# Side-chain replacements in a nanobody against a PUA domain

The target is the PUA domain of probable tRNA pseudouridine synthase B from *Methanosarcina mazei*.

Target sequence: LPKIILRDSAVDAICSGASLAVPGITGLDSNLAEGELTGLFTLKGELVALAKAKMTTEEILKASAGIAASPIRVLM

Starting nanobody, numbered sequentially along the chain: EVQLVESGGGLVQPGRSLTLSCAASGFTSEIRANGWYRQAPGKQRELVAAILGILRYYADSVKGRFTISRDNAKNSIYLQMNSLRPEDTALYYCAATTETEDRKYWGQGTQVTVSS

Here is the predicted structure of the unmutated complex.
Amino acid sequence: LPKIILRDSAVDAICSGASLAVPGITGLDSNLAEGELTGLFTLKGELVALAKAKMTTEEILKASAGIAASPIRVLM
Amino acid sequence: EVQLVESGGGLVQPGRSLTLSCAASGFTSEIRANGWYRQAPGKQRELVAAILGILRYYADSVKGRFTISRDNAKNSIYLQMNSLRPEDTALYYCAATTETEDRKYWGQGTQVTVSS
């Protein structure tokens, strides 16, 4: 499962069902593909949600804003 | 005032090395991602290398030759460029995004010219 690592301040929003914006990301796998199922994790490695990627790794690295992933199922 | 200042560019022969530096100052929030981009005459600016957390990303054209690194104490990132080729000739830009702002900051660029 490809991983996106959330900064701490983004976790509550994801738990409430919000989409993940680029500034909320502090780590990610090098090969994320658009449309791929991905896991949204805390810095401690806890799975918060399953999501659909809306951007590739390269797009996320280039961007300052935008929706990077949309939650499918919140697990926390 | 937010500033990114690149240095270390120059004219070098093919096969040689250069180290580019980018010093950041004036940021009021944590830098989330740093990157080096380059633009050759007549071409679009392209991402060369980036840091996000523990991730180090490189464009295919520079993998194995370039290494990006960060010194958080100095608020600086570096690009070690080895085995330089004429195709690496470009204006190299440092860029940064922050954890709180929906914008991207750019330096003024440093020229790298690889020529015999």

All structures and outcomes here are computed rather than measured, with each effect drawn from a comparison of predicted interfaces.

## Step 1: R32N+K104T

The binder's Arg32, in CDR1, rests against target Val22 and Pro23 and hydrogen-bonds to the backbone of Ala63. Framework Lys104 bonds to the backbone of target Lys62.

Against the starting design, our first running best, R32N+K104T is predicted to give a far poorer binder. No reliable binding position emerges. Lost backbone bonds may be responsible, but the two effects cannot be separated.

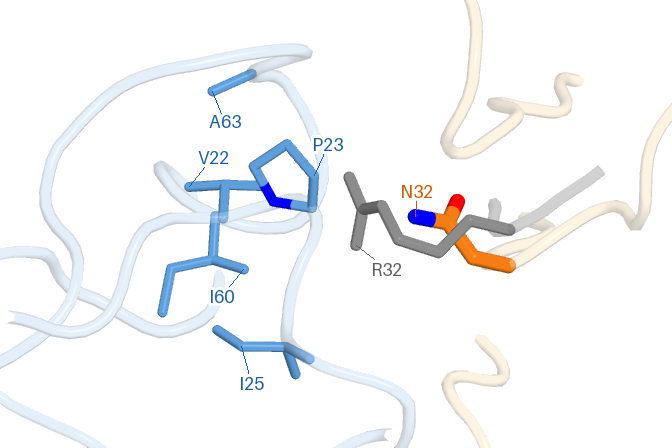
R32N near target Val22, Pro23 and Ala63, with the old side chain gray, the new one orange and target residues blue. Here and below, any dashes link polar atoms that lie close in one sampled model; some don't hold up in repeat predictions, and the text doesn't count them.

## Step 2: R32D

Arg32 alone is replaced, putting an acid beside target Val22, Pro23 and Ala63.

R32D appears highly detrimental to predicted binding. The nanobody's placement becomes uncertain, plausibly because aspartate lacks arginine's reach and cannot donate hydrogen bonds to backbone carbonyls.

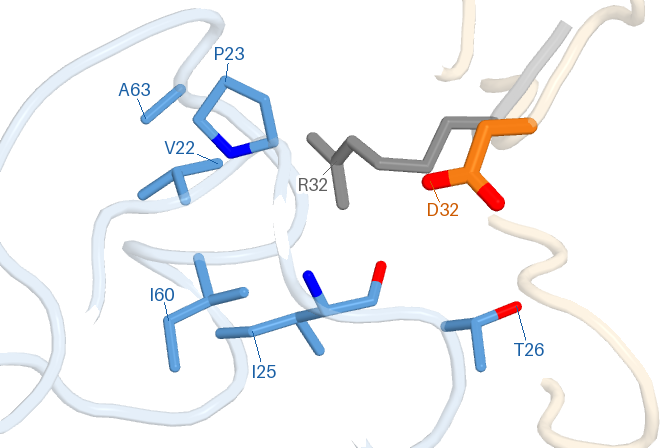
R32D laid onto the earlier pose, near target Val22, Pro23 and Ala63.

## Step 3: L52Y

Leu52, in CDR2, lies against target Thr26 and Leu61.

Swapping in L52Y is expected to weaken binding greatly. No convincing complex forms, suggesting that a long, rigid phenol fits poorly in leucine's space.

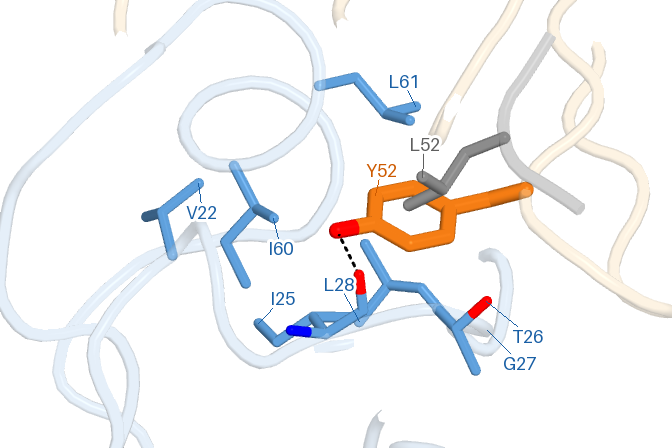
L52Y among target Thr26, Gly27, Leu28 and Leu61.

## Step 4: R32N+E99D

Both replacements shorten a binder side chain. Arg32 meets target Val22, Pro23 and Ala63, while Glu99 in CDR3 bonds through its own backbone to target Arg7.

Against the running best, the pair is predicted to bind far more poorly, and the docking is unresolved. E99D keeps its charge, so the missing arginine is the likelier cause, though this step cannot prove it.

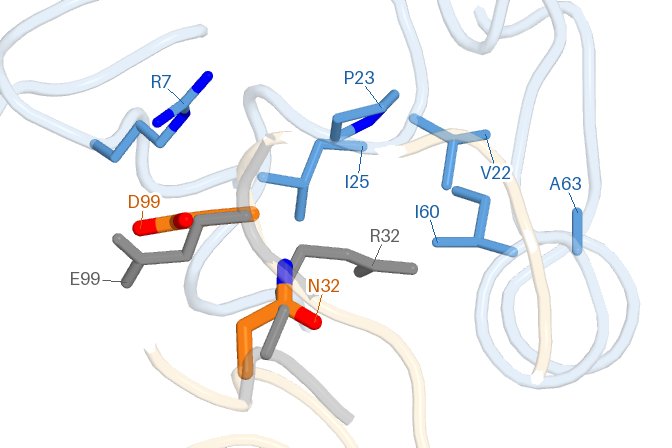
R32N+E99D laid onto the earlier pose, with target Arg7, Val22, Pro23 and Ala63.

## Step 5: L52D+D102K

The binder's Leu52 contacts target Thr26 and Leu61, and Asp102 in CDR3 leans on target Ala65.

L52D+D102K appears very harmful to modelled binding. The new contacts cannot be read reliably. A carboxylate beside target Leu61 is probably costly, although the charge reversal could also contribute.

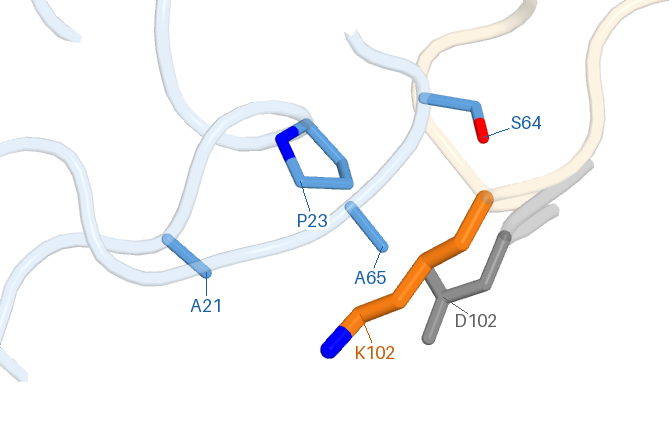
D102K laid onto the earlier pose, near target Ser64 and Ala65.

## Step 6: L52F

The binder's Leu52, against target Thr26 and Leu61, gives way to a nonpolar ring.

Swapping in L52F is predicted to make a much weaker binder. Its position on the target is again unsettled. Since phenylalanine fares like tyrosine, the trouble seems to be ring size or shape more than the hydroxyl.

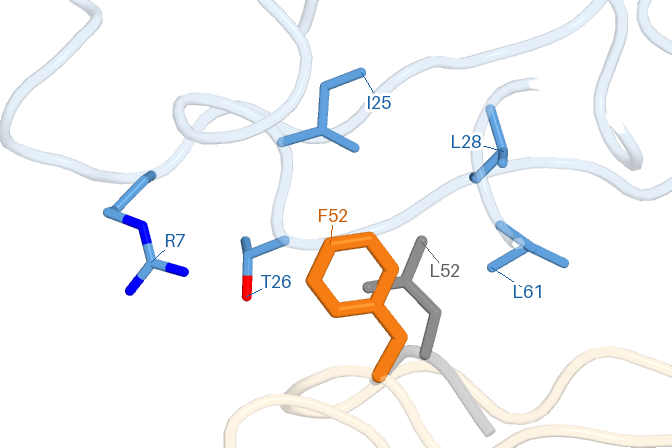
L52F near target Thr26, Leu28 and Leu61.

## Step 7: K104L

Framework Lys104 donates a hydrogen bond to the backbone of target Lys62, at the end of a helix.

Against the running best, still the starting design, K104L is predicted to leave a poorer binder. No dependable arrangement is found. Leucine has no amine to offer that carbonyl, which may explain the loss.

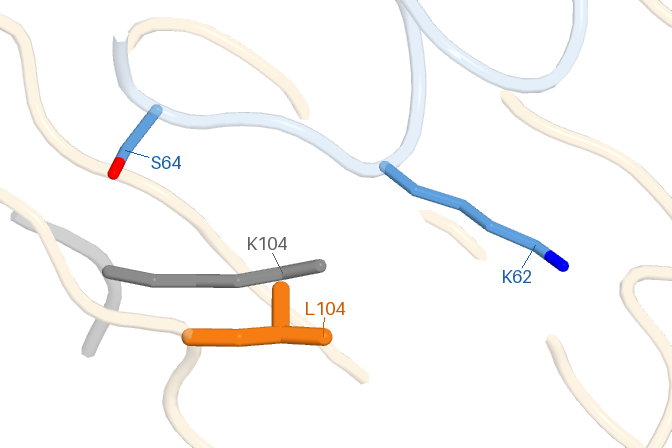
K104L beside target Lys62 and Ser64.

## Step 8: A33V

Ala33, in CDR1, makes no consistent contact with the target.

A33V appears highly beneficial to predicted binding and enters the running best. Val33 reaches target Leu61, and the binder's Arg32 gains a hydrogen bond to the backbone of target Val22. The added methyl groups probably fill a gap and may steady the loop.

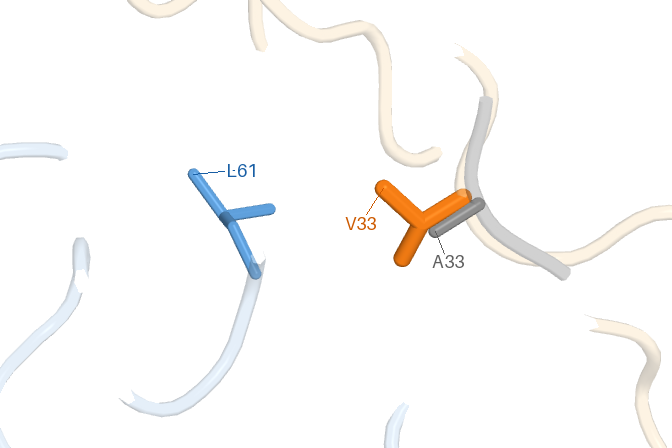
A33V beside target Leu61.

## Step 9: E99Y

In the running best, Glu99 of CDR3 forms a salt bridge with target Arg7 and also bonds to it through its own backbone.

Swapping in E99Y is expected to give a stronger binder, and it is carried forward with A33V. Tyr99 lies against target Arg7 and Thr26 and hydrogen-bonds to the latter, while the binder's Arg32 adds a bond to the backbone of target Ile60. A broad ring with a polar tip apparently outweighs the charge pair.

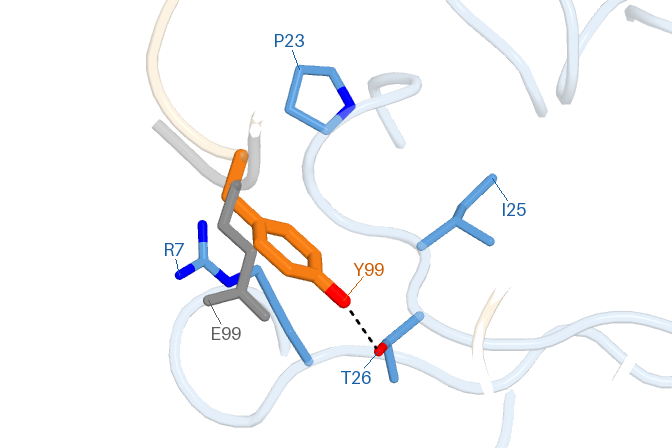
E99Y with target Arg7, Pro23, Ile25 and Thr26.

## Step 10: Y57F

Tyr57, in CDR2, covers Thr57, Glu58 and Leu61 on the target helix and hydrogen-bonds to that glutamate.

Against the running best, Y57F is predicted to leave binding about unchanged, so tyrosine stays. Phe57 retains target Glu58 and Leu61 but loses the hydrogen bond and the threonine contact. The ring seems to do most of the work.

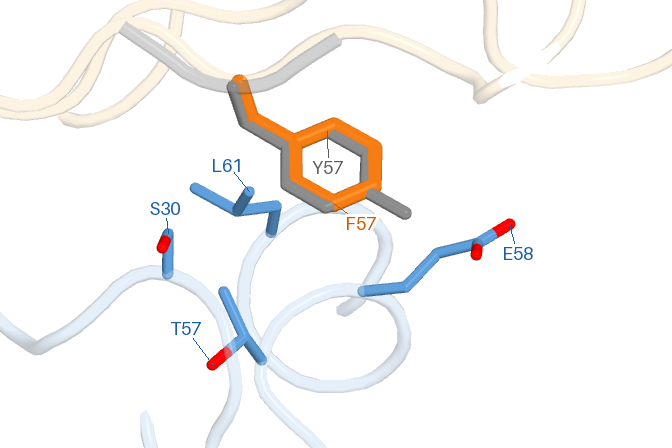
Y57F against target Thr57, Glu58 and Leu61.

## Step 11: A50L

The methyl group of Ala50, in CDR2, touches target Leu61.

A50L appears severely detrimental to computed binding. Leu50 still meets target Leu61, but the nanobody shifts, and its Arg32 loses contact with target Pro23 and its bonds to the Val22 and Ile25 backbones. Extra bulk at an already filled spot probably pushes the partners out of register.

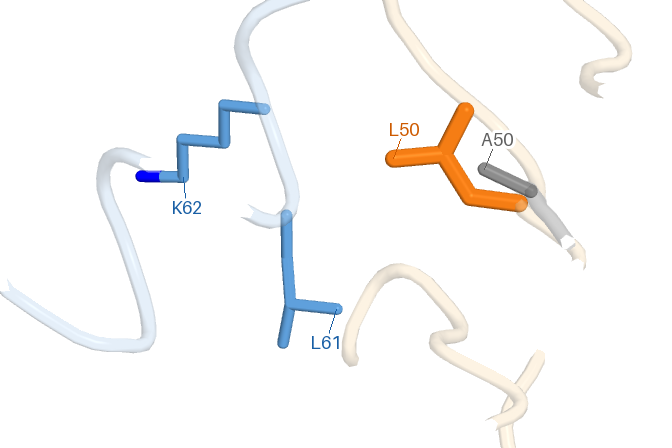
A50L near target Leu61 and Lys62, with the old binder laid onto the new pose.

## Step 12: D102A

Asp102 of CDR3 now hydrogen-bonds to Ser64 in a target loop.

Swapping in D102A is predicted to give a roughly equal binder, and it is not kept. Ala102 only grazes target Ser64 and Ala65, and the binder's Leu52 loses contact with target Leu28. The aspartate's bond seems to add little, perhaps because water can substitute for it.

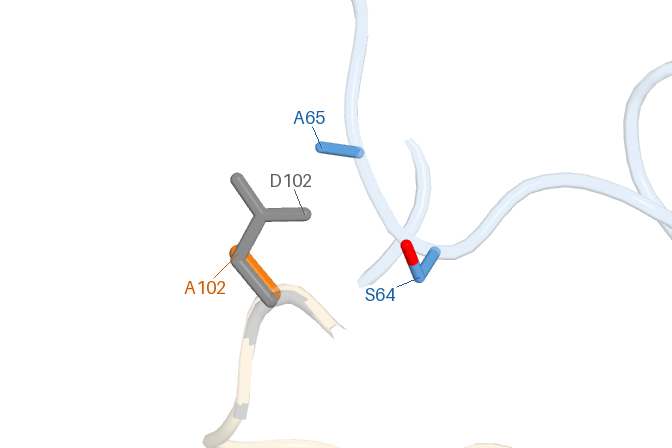
D102A beside target Ser64 and Ala65.

## Step 13: R32N+R103L

The binder's Arg32 now bonds to the backbones of target Val22, Ile25, Ile60 and Ala63. Arg103, in CDR3, merely brushes target Ser64.

Against the running best, R32N+R103L is predicted to bind far more poorly, with no trustworthy placement. Asparagine is probably too short to bridge those carbonyls. That fits the other Arg32 variants, although R103L may share the blame.

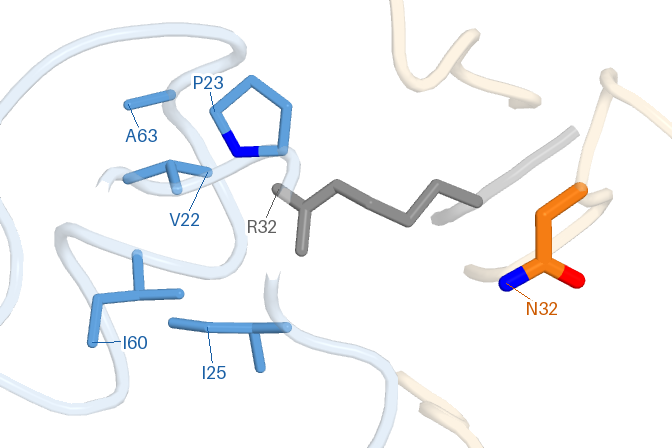
R32N among target Val22, Pro23, Ile25, Ile60 and Ala63.

## Step 14: L52S

The binder's Leu52 spans target strand residues Thr26, Gly27 and Leu28 and helix residue Leu61.

L52S appears strongly detrimental to predicted binding. Ser52 scarcely reaches target Leu61, and the binder's Arg32 loses its hold on target Val22 and Pro23. Together with the aromatic variants, this suggests a space suited to a medium-sized aliphatic group.

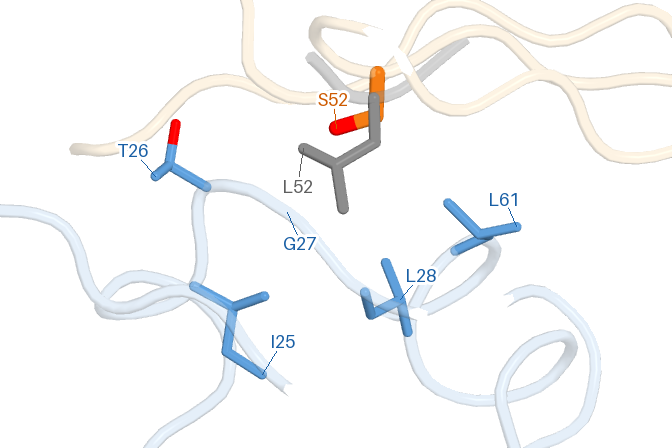
L52S near target Thr26, Gly27, Leu28 and Leu61.

## Step 15: R32I+D102Q

The binder's Arg32 links backbone groups of target Val22, Ile25, Ile60 and Ala63, while its Asp102 bonds to target Ser64.

Swapping in this pair is expected to leave a far weaker binder. Ile32 only skims target Arg7 and Ile25, and the backbone of Gln102 bonds to target Ser64. The binder's Tyr99 leaves target Thr26 and meets Pro23. Isoleucine's side chain cannot hydrogen-bond, which is the likely problem, though neither replacement is tested alone.

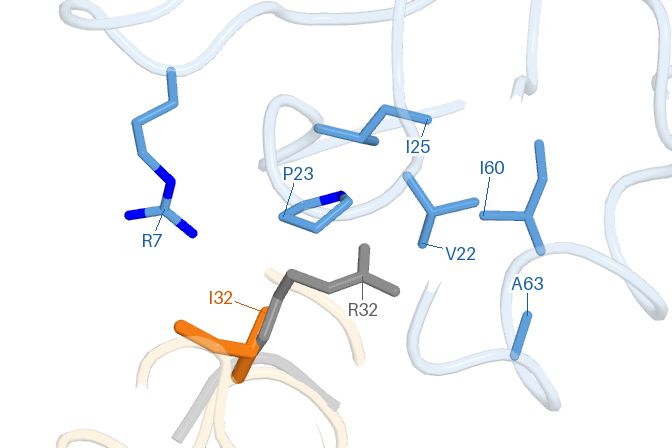
R32I near target Arg7, Val22, Ile25, Ile60 and Ala63.

## Step 16: N34M+D102P

Asn34, in CDR1, has no lasting target contact, and Asp102 in CDR3 bonds to target Ser64.

Against the running best, N34M+D102P is predicted to make a better binder, and both replacements are kept. Met34 also lacks a steady contact, while Pro102 lightly touches target Ser64 and Ala65. The binder's Arg103 gains a bond from its backbone to target Ser64, and its Leu52 loses target Leu28. Proline might stiffen CDR3, or methionine might improve internal packing, but the contacts do not settle which matters.

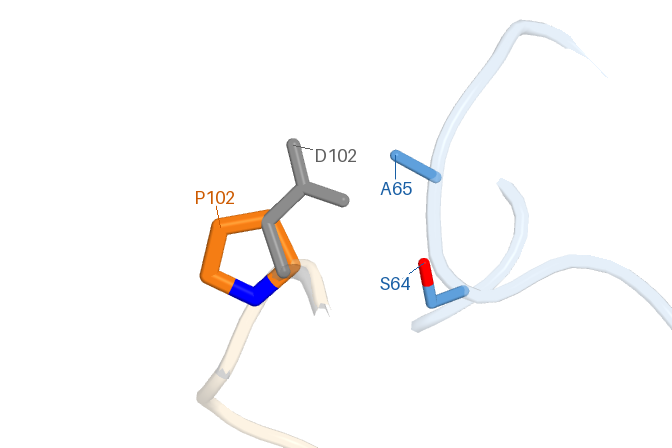
D102P beside target Ser64 and Ala65.

## Step 17: T97D

Thr97, in CDR3, sits against target Ser64.

T97D appears largely inconsequential for predicted binding, so threonine remains. Asp97 keeps the contact and adds a hydrogen bond to that serine, and the binder's Lys104 gains one to the backbone of target Leu61. Meanwhile its Arg32 lets go of target Val22 and Pro23, so gains and losses may cancel.

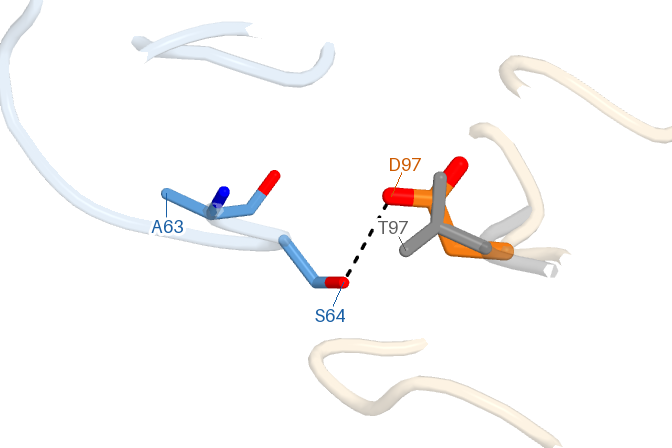
T97D beside target Ala63 and Ser64.

## What the predictions favor

The best design overall carries A33V+N34M+E99Y+D102P. It is predicted to bind far better than the start, and its interface is modelled with confidence.

Final sequence: EVQLVESGGGLVQPGRSLTLSCAASGFTSEIRVMGWYRQAPGKQRELVAAILGILRYYADSVKGRFTISRDNAKNSIYLQMNSLRPEDTALYYCAATTYTEPRKYWGQGTQVTVSS

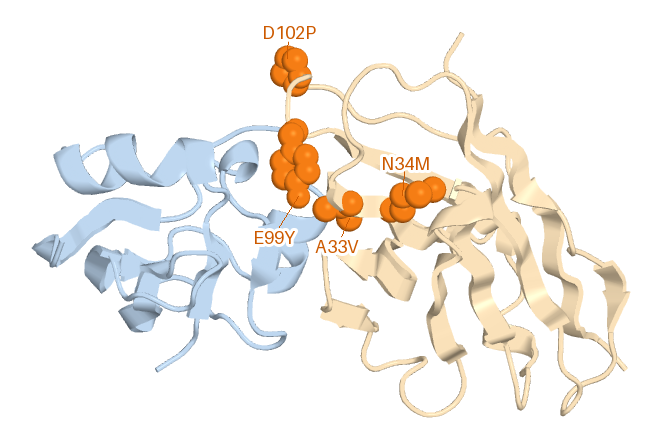
The final complex, with the target pale blue, the binder pale orange and the side chains that differ from the start as orange spheres.

The predictions favor a closely fitted nonpolar surface around target Leu61. On the binder, this means valine at 33, a small residue at 50, leucine at 52 and an aromatic ring at 57, whose hydroxyl is optional. The binder's Leu55 joins this patch, and its Tyr37 and Leu47 contact target Lys62, although these positions are untested.

For polar contacts, they favor long hydrogen-bond donors that reach the target backbone: the binder's Arg32 above all, and also its Lys104. Tyrosine is preferred to glutamate at binder position 99, facing target Arg7 and Thr26. Binder positions 97 and 102 are more tolerant, and Pro102 is favored when paired with Met34.

The changes to avoid in the binder are removing Arg32 or Lys104, crowding position 50, and placing aromatic or small polar residues at 52. An added hydrogen bond may bring no predicted gain if contacts loosen elsewhere.